# Mutating a minibinder against MobC

The target is the plasmid mobilization relaxosome protein MobC from Coriobacteriia, possibly a single domain of it.

Target sequence: MGGHGSSKTAHINVRMTPEERATIVARSSHFGMAPSTFMRESALLRDVKPIKVANIEELHALRTDLKRAGNLLNQSVHLGHTYGLDDLGLKSLESAVSEVSDAATRISALLAHASDKK

Starting binder sequence: SEYKELEELGEEINELLEKLDAGNDDIEIYLEVRRLMIKASKLFIKVARRKKKPGPKKLKKDVKKLAKTLKKIAKRAKKIV

Here is the predicted structure of the unmutated complex.
């Protein structure tokens, strides 16, 4: 059985009360999972190690910062179609990108290890 | 063109951010947004370095804020570790 990379092409429709939906959404968010993923893994009784988000406030703060950065990037790209940046602006942005890239690589590595460990 | 690629990356980033705003707290979406943002920022730096026309105050201000916000994102990512 080849398990690697299998597409998810089947689905099951589930009706629930608004209260049940709210509970499932809250629980899946606590583990950093989409509701459908959470329901599937739970029903299959899989020993999965999703990222346990111990502080949902930090996750939502990250979302806010990502939204701000996305808006600023789009605005900068719009003007940068016509104009350049001075050396100070370029170096500042390069430094920030390097910091985000280093952090992203470390988090990806830890997530891979967390999935393997119990 | 590189500007078209930047526009496409911006659109993809916005689509993923809309999923997060809809309450989908899938960590893989967070990681993908960060990956695309790094890619778009690197491409923007490459393009902006080639232009010699001085930018308006707004561009300089927005880039300064972008750099500051990216550093905050990196700092939060380290806390998850």
């Amino acid at each position: 059985m080849g398990g690697h990379g299998s597409s998810k092409t089947a689905h099951i429709n589930v009706r629930m009360t608004p209260e049940e939906r709210a509970t499932i959404v809250a629980r899946s968010s606590h583990f950093g999972m989409a509701p459908s993923t959470f329901m599937r893994e739970s029903a299959l009784l899989r020993d999965v190690k999703p990222i346990k988000v111990a502080n949902i406030e930090e996750l939502h703060a990250l979302r806010t910062d990502l939204k701000r950065a996305g808006n600023l990037l789009n605005q900068s790209v719009h003007l940068g179609h016509t104009y350049g940046l001075d050396d100070l602006g370029l170096k500042s942005l390069e430094s920030a990108v390097s910091e985000v890239s280093d952090a992203a690589t470390r988090i990806s590595a830890l997530l891979a290890h967390a999935s393997d460990k119990k | 063109s590189e500007y078209k690629e930047l526009e496409e990356l911006g659109e993809e980033i916005n689509e993923l951010l809309e999923k997060l705003d809809a309450g989908n707290d899938d960590i893989e979406i967070y990681l993908e947004v960060r990956r695309l943002m790094i890619k778009a920022s690197k491409l923007f730096i490459k393009v902006a370095r080639r232009k010699k026309k001085p930018g308006p105050k707004k561009l300089k201000k927005d880039v300064k804020k972008l750099a500051k916000t990216l550093k905050k994102i990196a700092k939060r990512a380290k806390k998850i570790v």

Every structure and outcome here reflects a computational prediction of the interface, and none comes from an experiment.

## Trial 1: L20I and V81A

The binder's L20, in helix 1, rests against target R63 and hydrogen-bonds to it through the backbone, while the C-terminal V81 touches target L110. With both mutated, the design is predicted to bind worse, so the starting binder remains the parent sequence. I20 touches target R63 and K67 without the hydrogen bond, and A81 has no steady partner. Either loss could be responsible.

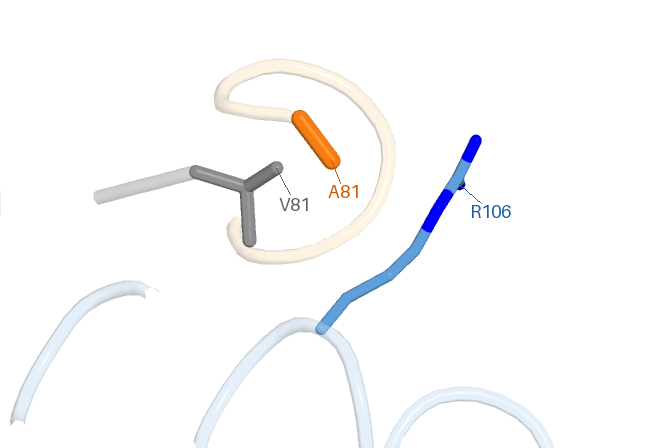
V81A near target R106, with the old binder overlaid on the new pose, the old side chain gray, the new one orange and target residues blue. Here and below, any dashes link polar atoms that lie close in one sampled model; a bond that most other predictions lack is treated as absent in the text.

## Trial 2: L17W

In binder helix 1, L17 lies against target L66 and K67. Tryptophan ranks worse and is dropped. It keeps both partners and adds target R63, but binder L20 loses its hold on R63 and binder D21 stops nestling against K67. The large ring probably crowds its neighbors.

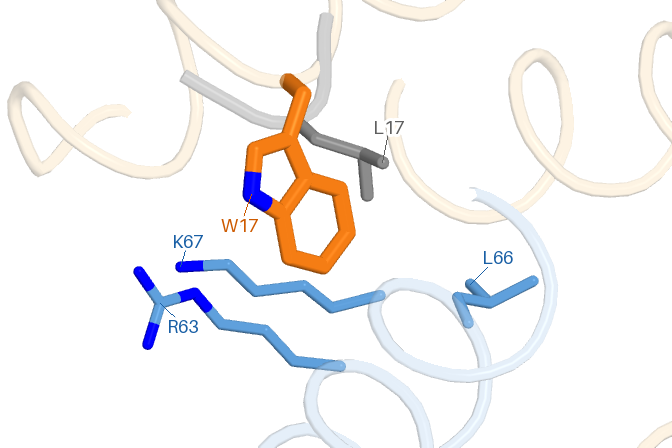
L17W with target R63, L66 and K67.

## Trial 3: L70R

L70, in binder helix 3, sits against the nonpolar A96 and V100 of the target. With arginine, the modelled interface deteriorates sharply, and the mutation is rejected. No reliable pose emerges, so there are no new contacts to interpret. A long, charged side chain is likely hard to bury in this hydrophobic patch.

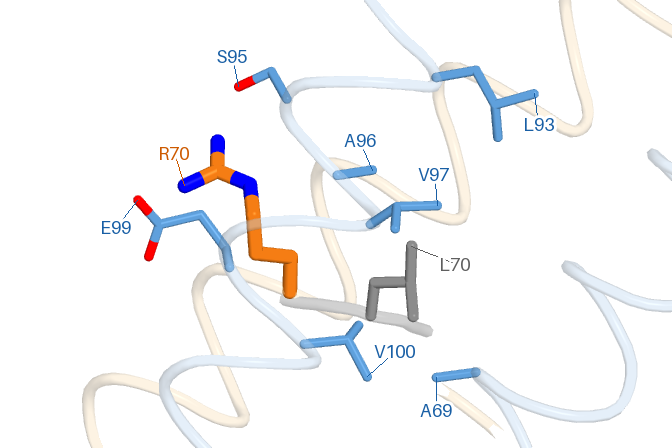
L70R with target A69, L93, A96, V97 and V100 among the residues drawn.

## Trial 4: A40Q

The binder's A40, in helix 2, only grazes target L73. The glutamine variant is predicted to bind better and becomes the parent sequence. Q40 lies firmly against L73, probably because its methylene groups span a gap that alanine leaves open. Elsewhere, binder K71 gains a salt bridge to target E99, while binder A67 loses contact with target L93.

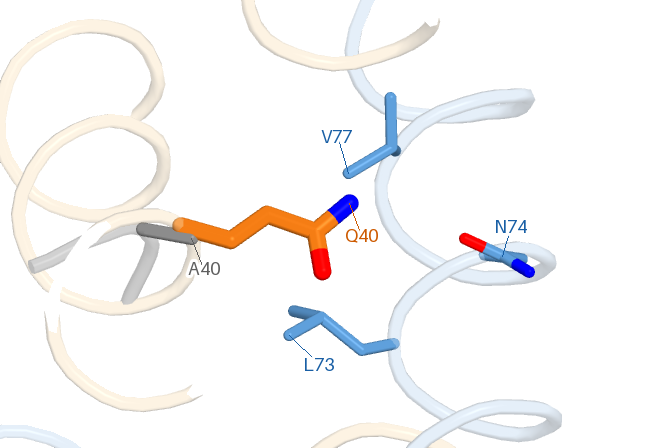
A40Q with target L73, N74 and V77.

## Trial 5: K65R

K65, in binder helix 3, leans on target L72. Arginine leaves the ranking essentially unchanged and is not kept. It preserves the L72 contact and places its positive charge near target R68. Exchanging one long cation for another apparently alters little.

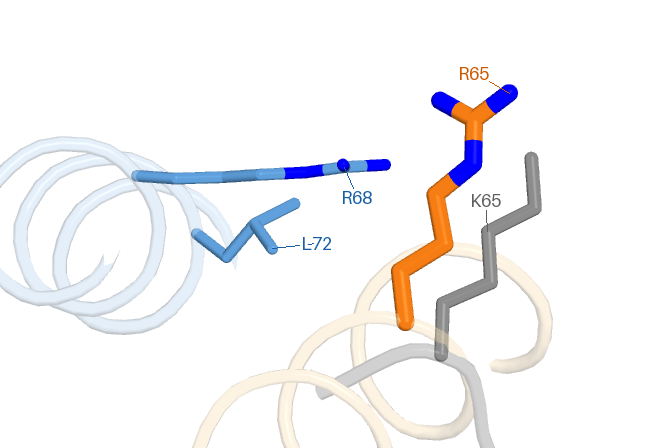
K65R with target R68 and L72.

## Trial 6: L17F and I38K

Binder L17 touches target L66 and K67, and I38, in helix 2, touches target V100 and S101. The double mutant is predicted to bind far worse, so the parent sequence stands.

F17 retains both partners, while K38 hydrogen-bonds to S101 but leaves V100. Binder D21 stops nestling against K67, and the bridge from binder K71 to target E99 disappears. New contacts from binder Q40 to target N74 and binder V81 to target R106 evidently do not compensate. Bulk at 17 and charge at 38 are both plausible causes.

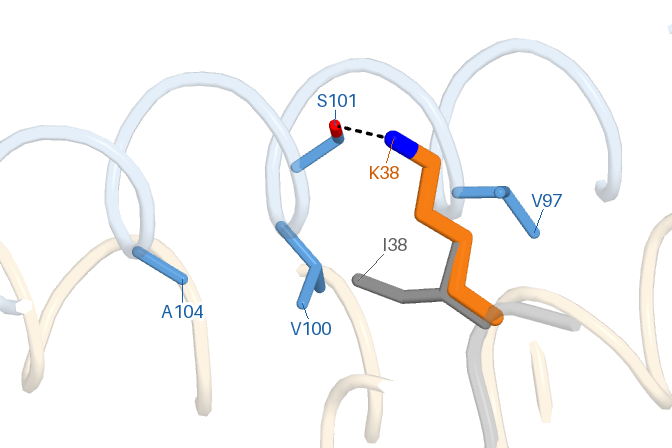
I38K with target V97, V100, S101 and A104.

## Trial 7: K78Y

Late in binder helix 3, K78 brushes target R106. The tyrosine variant ranks about level with the parent sequence and is set aside. Its ring rests on target A103 and R106, and binder D25 and K79 pick up target I56 and E58, respectively. Extra contact at this edge seems to count for little.

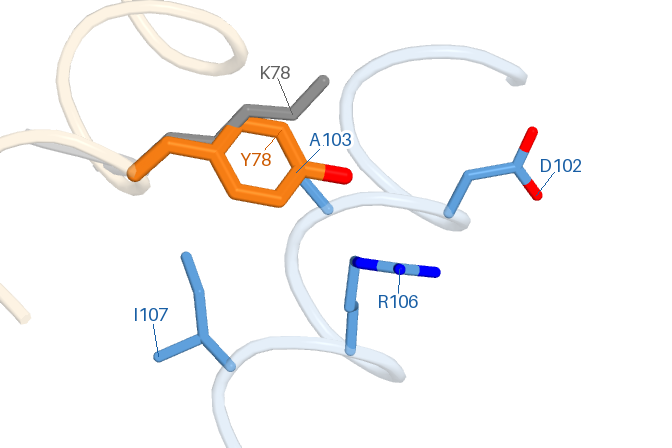
K78Y with target D102, A103, R106 and I107.

## Trial 8: A48V and K65D

A48, late in binder helix 2, touches target L85, and binder K65 lies against target L72. The modelled interface improves, and both mutations enter the parent sequence.

V48 fits against target G80, G84 and L90 and forms a backbone hydrogen bond with L85. The binder's D65 keeps L72 and makes a salt bridge to target R68. Nearby, binder R49 trades contact with L90 for a salt bridge to target D87, and binder K53 bonds to the backbone of target D86. A snugger fit at the target's loop and better charge pairing could each help, but neither mutation is tested alone.

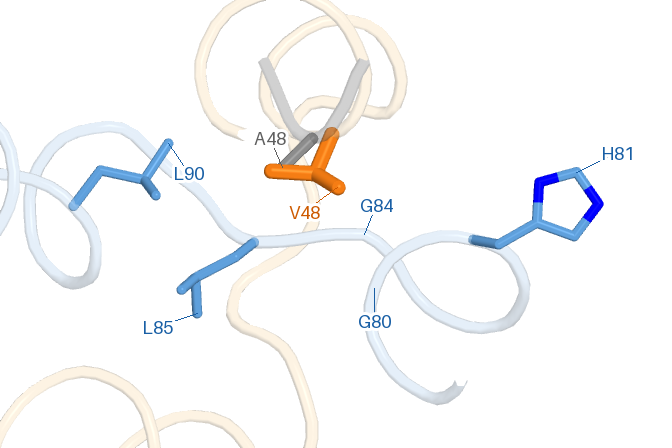
A48V with target G80, H81, G84, L85 and L90.

## Trial 9: I38V and D62N

Binder I38 contacts target V100 and S101, while D62, in helix 3, contacts target L72. Predicted binding hardly moves, and neither mutation is retained. V38 keeps both partners, and N62 adds a hydrogen bond to target Q75, although binder K53 loses its backbone bond to target D86. These conservative changes may be neutral or may offset each other.

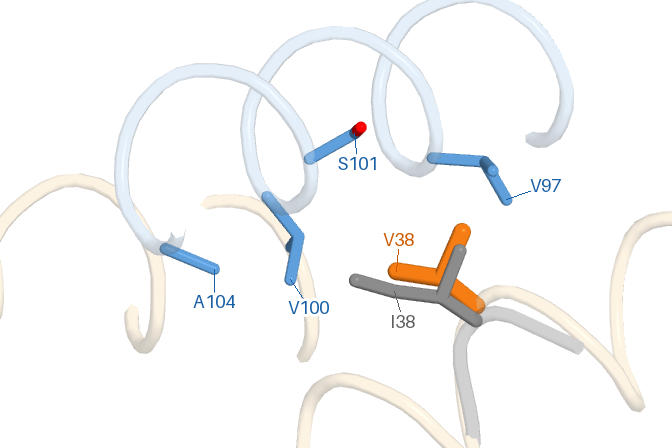
I38V with target V97, V100, S101 and A104.

## Trial 10: K78N and V81A

In the parent sequence, K78 sits near the like-charged target R106, and V81 touches target I107 and L110. The pair ranks about the same and is not adopted. N78 hydrogen-bonds to R106, while A81 only skims L110. A polar gain might balance a hydrophobic loss, or both might be unimportant.

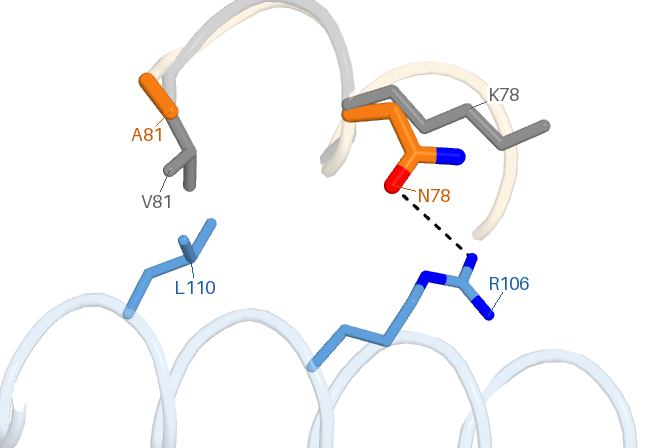
V81A and K78N with target R106 and L110, the old binder overlaid on the new pose.

## Trial 11: K78N

Here binder K78, beside the positive target R106, changes alone. The modelled interface is again no better or worse, so lysine stays. The hydrogen bond to R106 returns without benefit, implying that V81A costs little in trial 10. That casts suspicion on L20I in trial 1, though the background sequence differs.

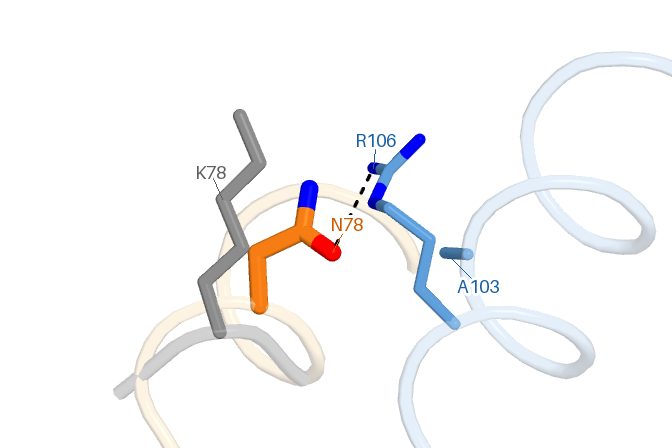
K78N with target A103 and R106.

## Trial 12: A77G

A77, in binder helix 3, touches target I107. Glycine makes no real difference to predicted binding and is not carried forward. The contact becomes faint, suggesting that this methyl group contributes little.

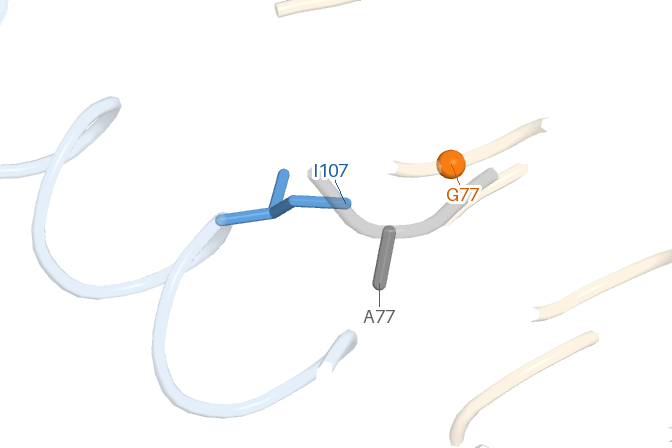
A77G with target I107.

## Trial 13: I38V

Binder I38, against target V100 and S101, now changes by itself. The ranking holds steady, and the parent sequence keeps isoleucine. Valine touches V100 but not S101, so the smaller hydrophobic side chain seems sufficient. By inference, D62N also does little in trial 9.

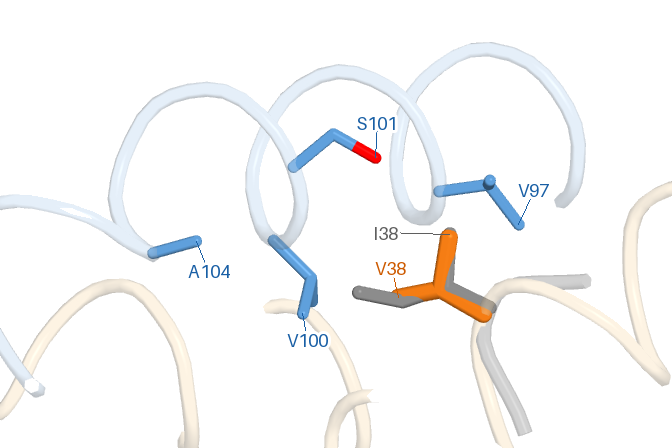
I38V with target V97, V100, S101 and A104.

## Trial 14: L31N

L31, early in binder helix 2, makes only glancing contact with target I107 and L111. Asparagine is predicted to bind about as well and is not taken up. It just reaches L111. With so little contact to begin with, a polar replacement probably has little to lose.

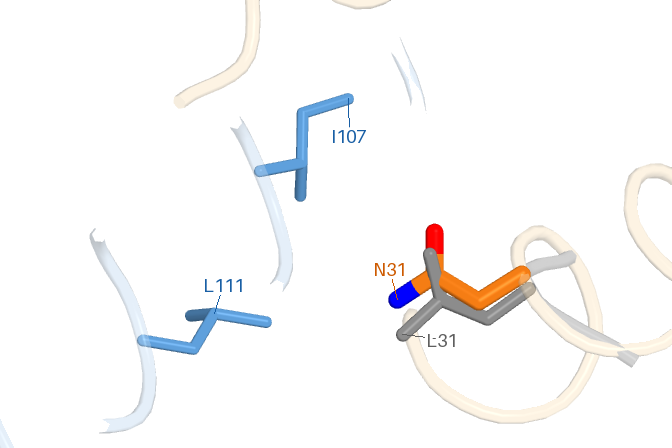
L31N with target I107 and L111.

## Trial 15: Y30K and R49Q

In binder helix 2, Y30 lies against target L59, L62, R63 and L66 and hydrogen-bonds to the L59 backbone. Binder R49 forms salt bridges with target D87 and E94. The modelled interface deteriorates, and both mutations are discarded.

K30 keeps the hydrogen bond and the leucines but loses R63. Q49 touches target L90 and forfeits the salt bridges, while neighboring binder V48 loses its backbone bond to target L85. Removing either the ring or the charge pairing could explain the decline.

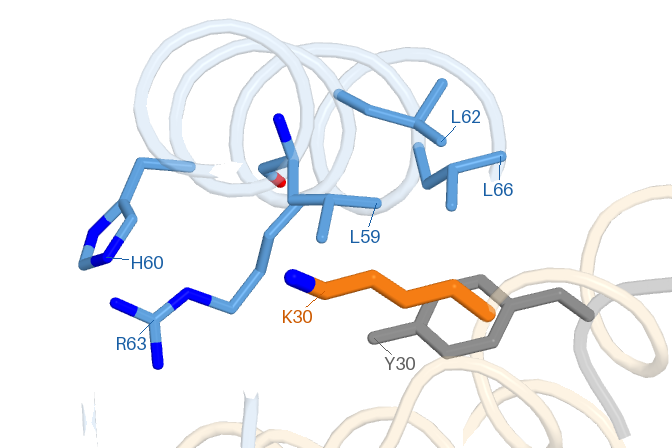
Y30K with target L59, H60, L62, R63 and L66.

## Trial 16: K79I

K79, near the end of binder helix 3, forms a salt bridge with target E58. Isoleucine ranks on a par with it, and the parent sequence is unchanged. I79 finds no stable partner, and binder I38 slips off target S101. The bridge seems dispensable, perhaps because water competes for such peripheral charges.

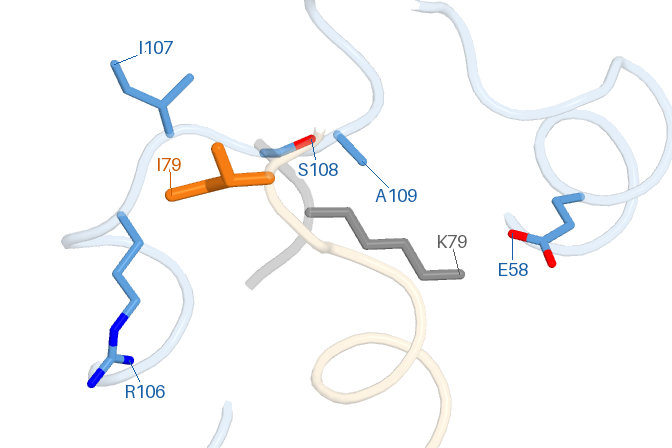
K79I with target E58 and R106 through A109.

## Trial 17: I27M

At the start of binder helix 2, I27 lightly touches target L59. Methionine leaves predicted binding where it was and is not kept. It only brushes target I51 and L59, while binder A77 loses target I107. The added length apparently finds nothing to settle into.

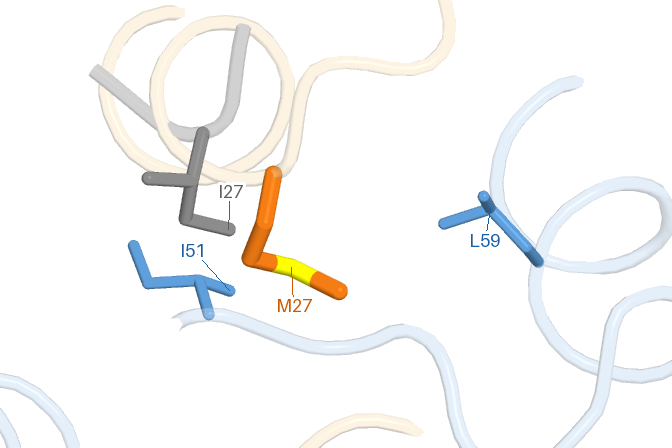
I27M with target I51 and L59.

## Trial 18: R34M

R34, in binder helix 2, touches target A104. The methionine variant ranks better and becomes the parent sequence. M34 spreads across target V100, A103, A104 and I107, a nonpolar surface that probably suits a flexible, uncharged side chain better than arginine. Binder D25 and I27 also gain hydrogen bonds to target S29 and G32, respectively, while binder K53 and A77 lose their links to target D86 and I107.

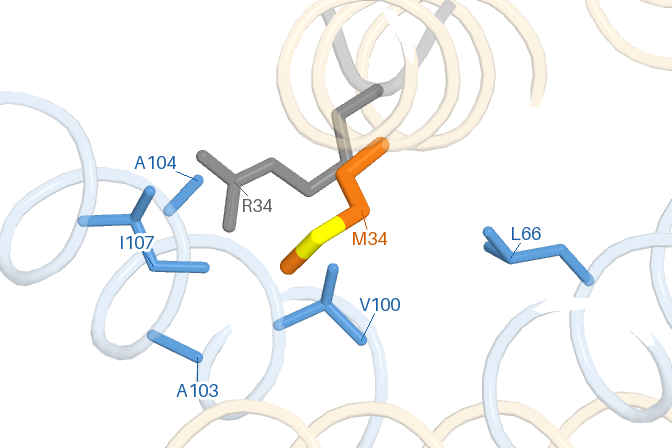
R34M with target L66, V100, A103, A104 and I107.

## The resulting design

The best design carries R34M, A40Q, A48V and K65D. It is predicted to bind far better than the starting binder, and its interface is modelled with confidence.

Final binder sequence: SEYKELEELGEEINELLEKLDAGNDDIEIYLEVMRLMIKQSKLFIKVVRRKKKPGPKKLKKDVKDLAKTLKKIAKRAKKIV

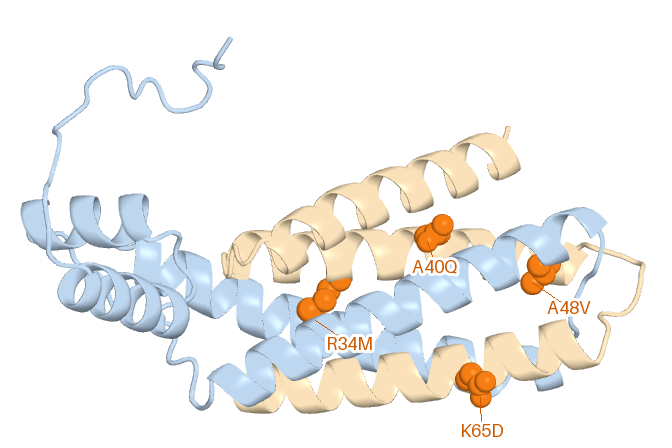
The whole final complex, with the target pale blue, the binder pale orange and the side chains that differ from the start as orange spheres.

## What MobC wants from a binder

The predictions favor hydrophobic side chains from binder helices 2 and 3 against the target's nonpolar helical surfaces. Around target A96 to I107, that means leucine at binder position 70, methionine at 34, and isoleucine or valine at 38. Glutamine at 40 reaches target L73 better than alanine does. Binder F44, L59, L66 and I73 also line the modelled interface, though they are untested.

Valine at binder position 48, against the target's loop, and aspartate at 65, opposite target R68, are favored as a pair. Binder Y30, with its ring against the target's leucines, and R49, facing target D87 and E94, are worth preserving, although they too are tested only together.

The predictions argue most clearly against arginine at binder position 70 and tryptophan at 17. Phenylalanine at 17, lysine at 38 and isoleucine at 20 are suspect, but each appears only in a double mutant. Binder positions 27, 31, 77, 78 and 79, and probably 62 and 81, tolerate the changes tried without benefit, so an extra hydrogen bond or contact there is no guarantee of better predicted binding.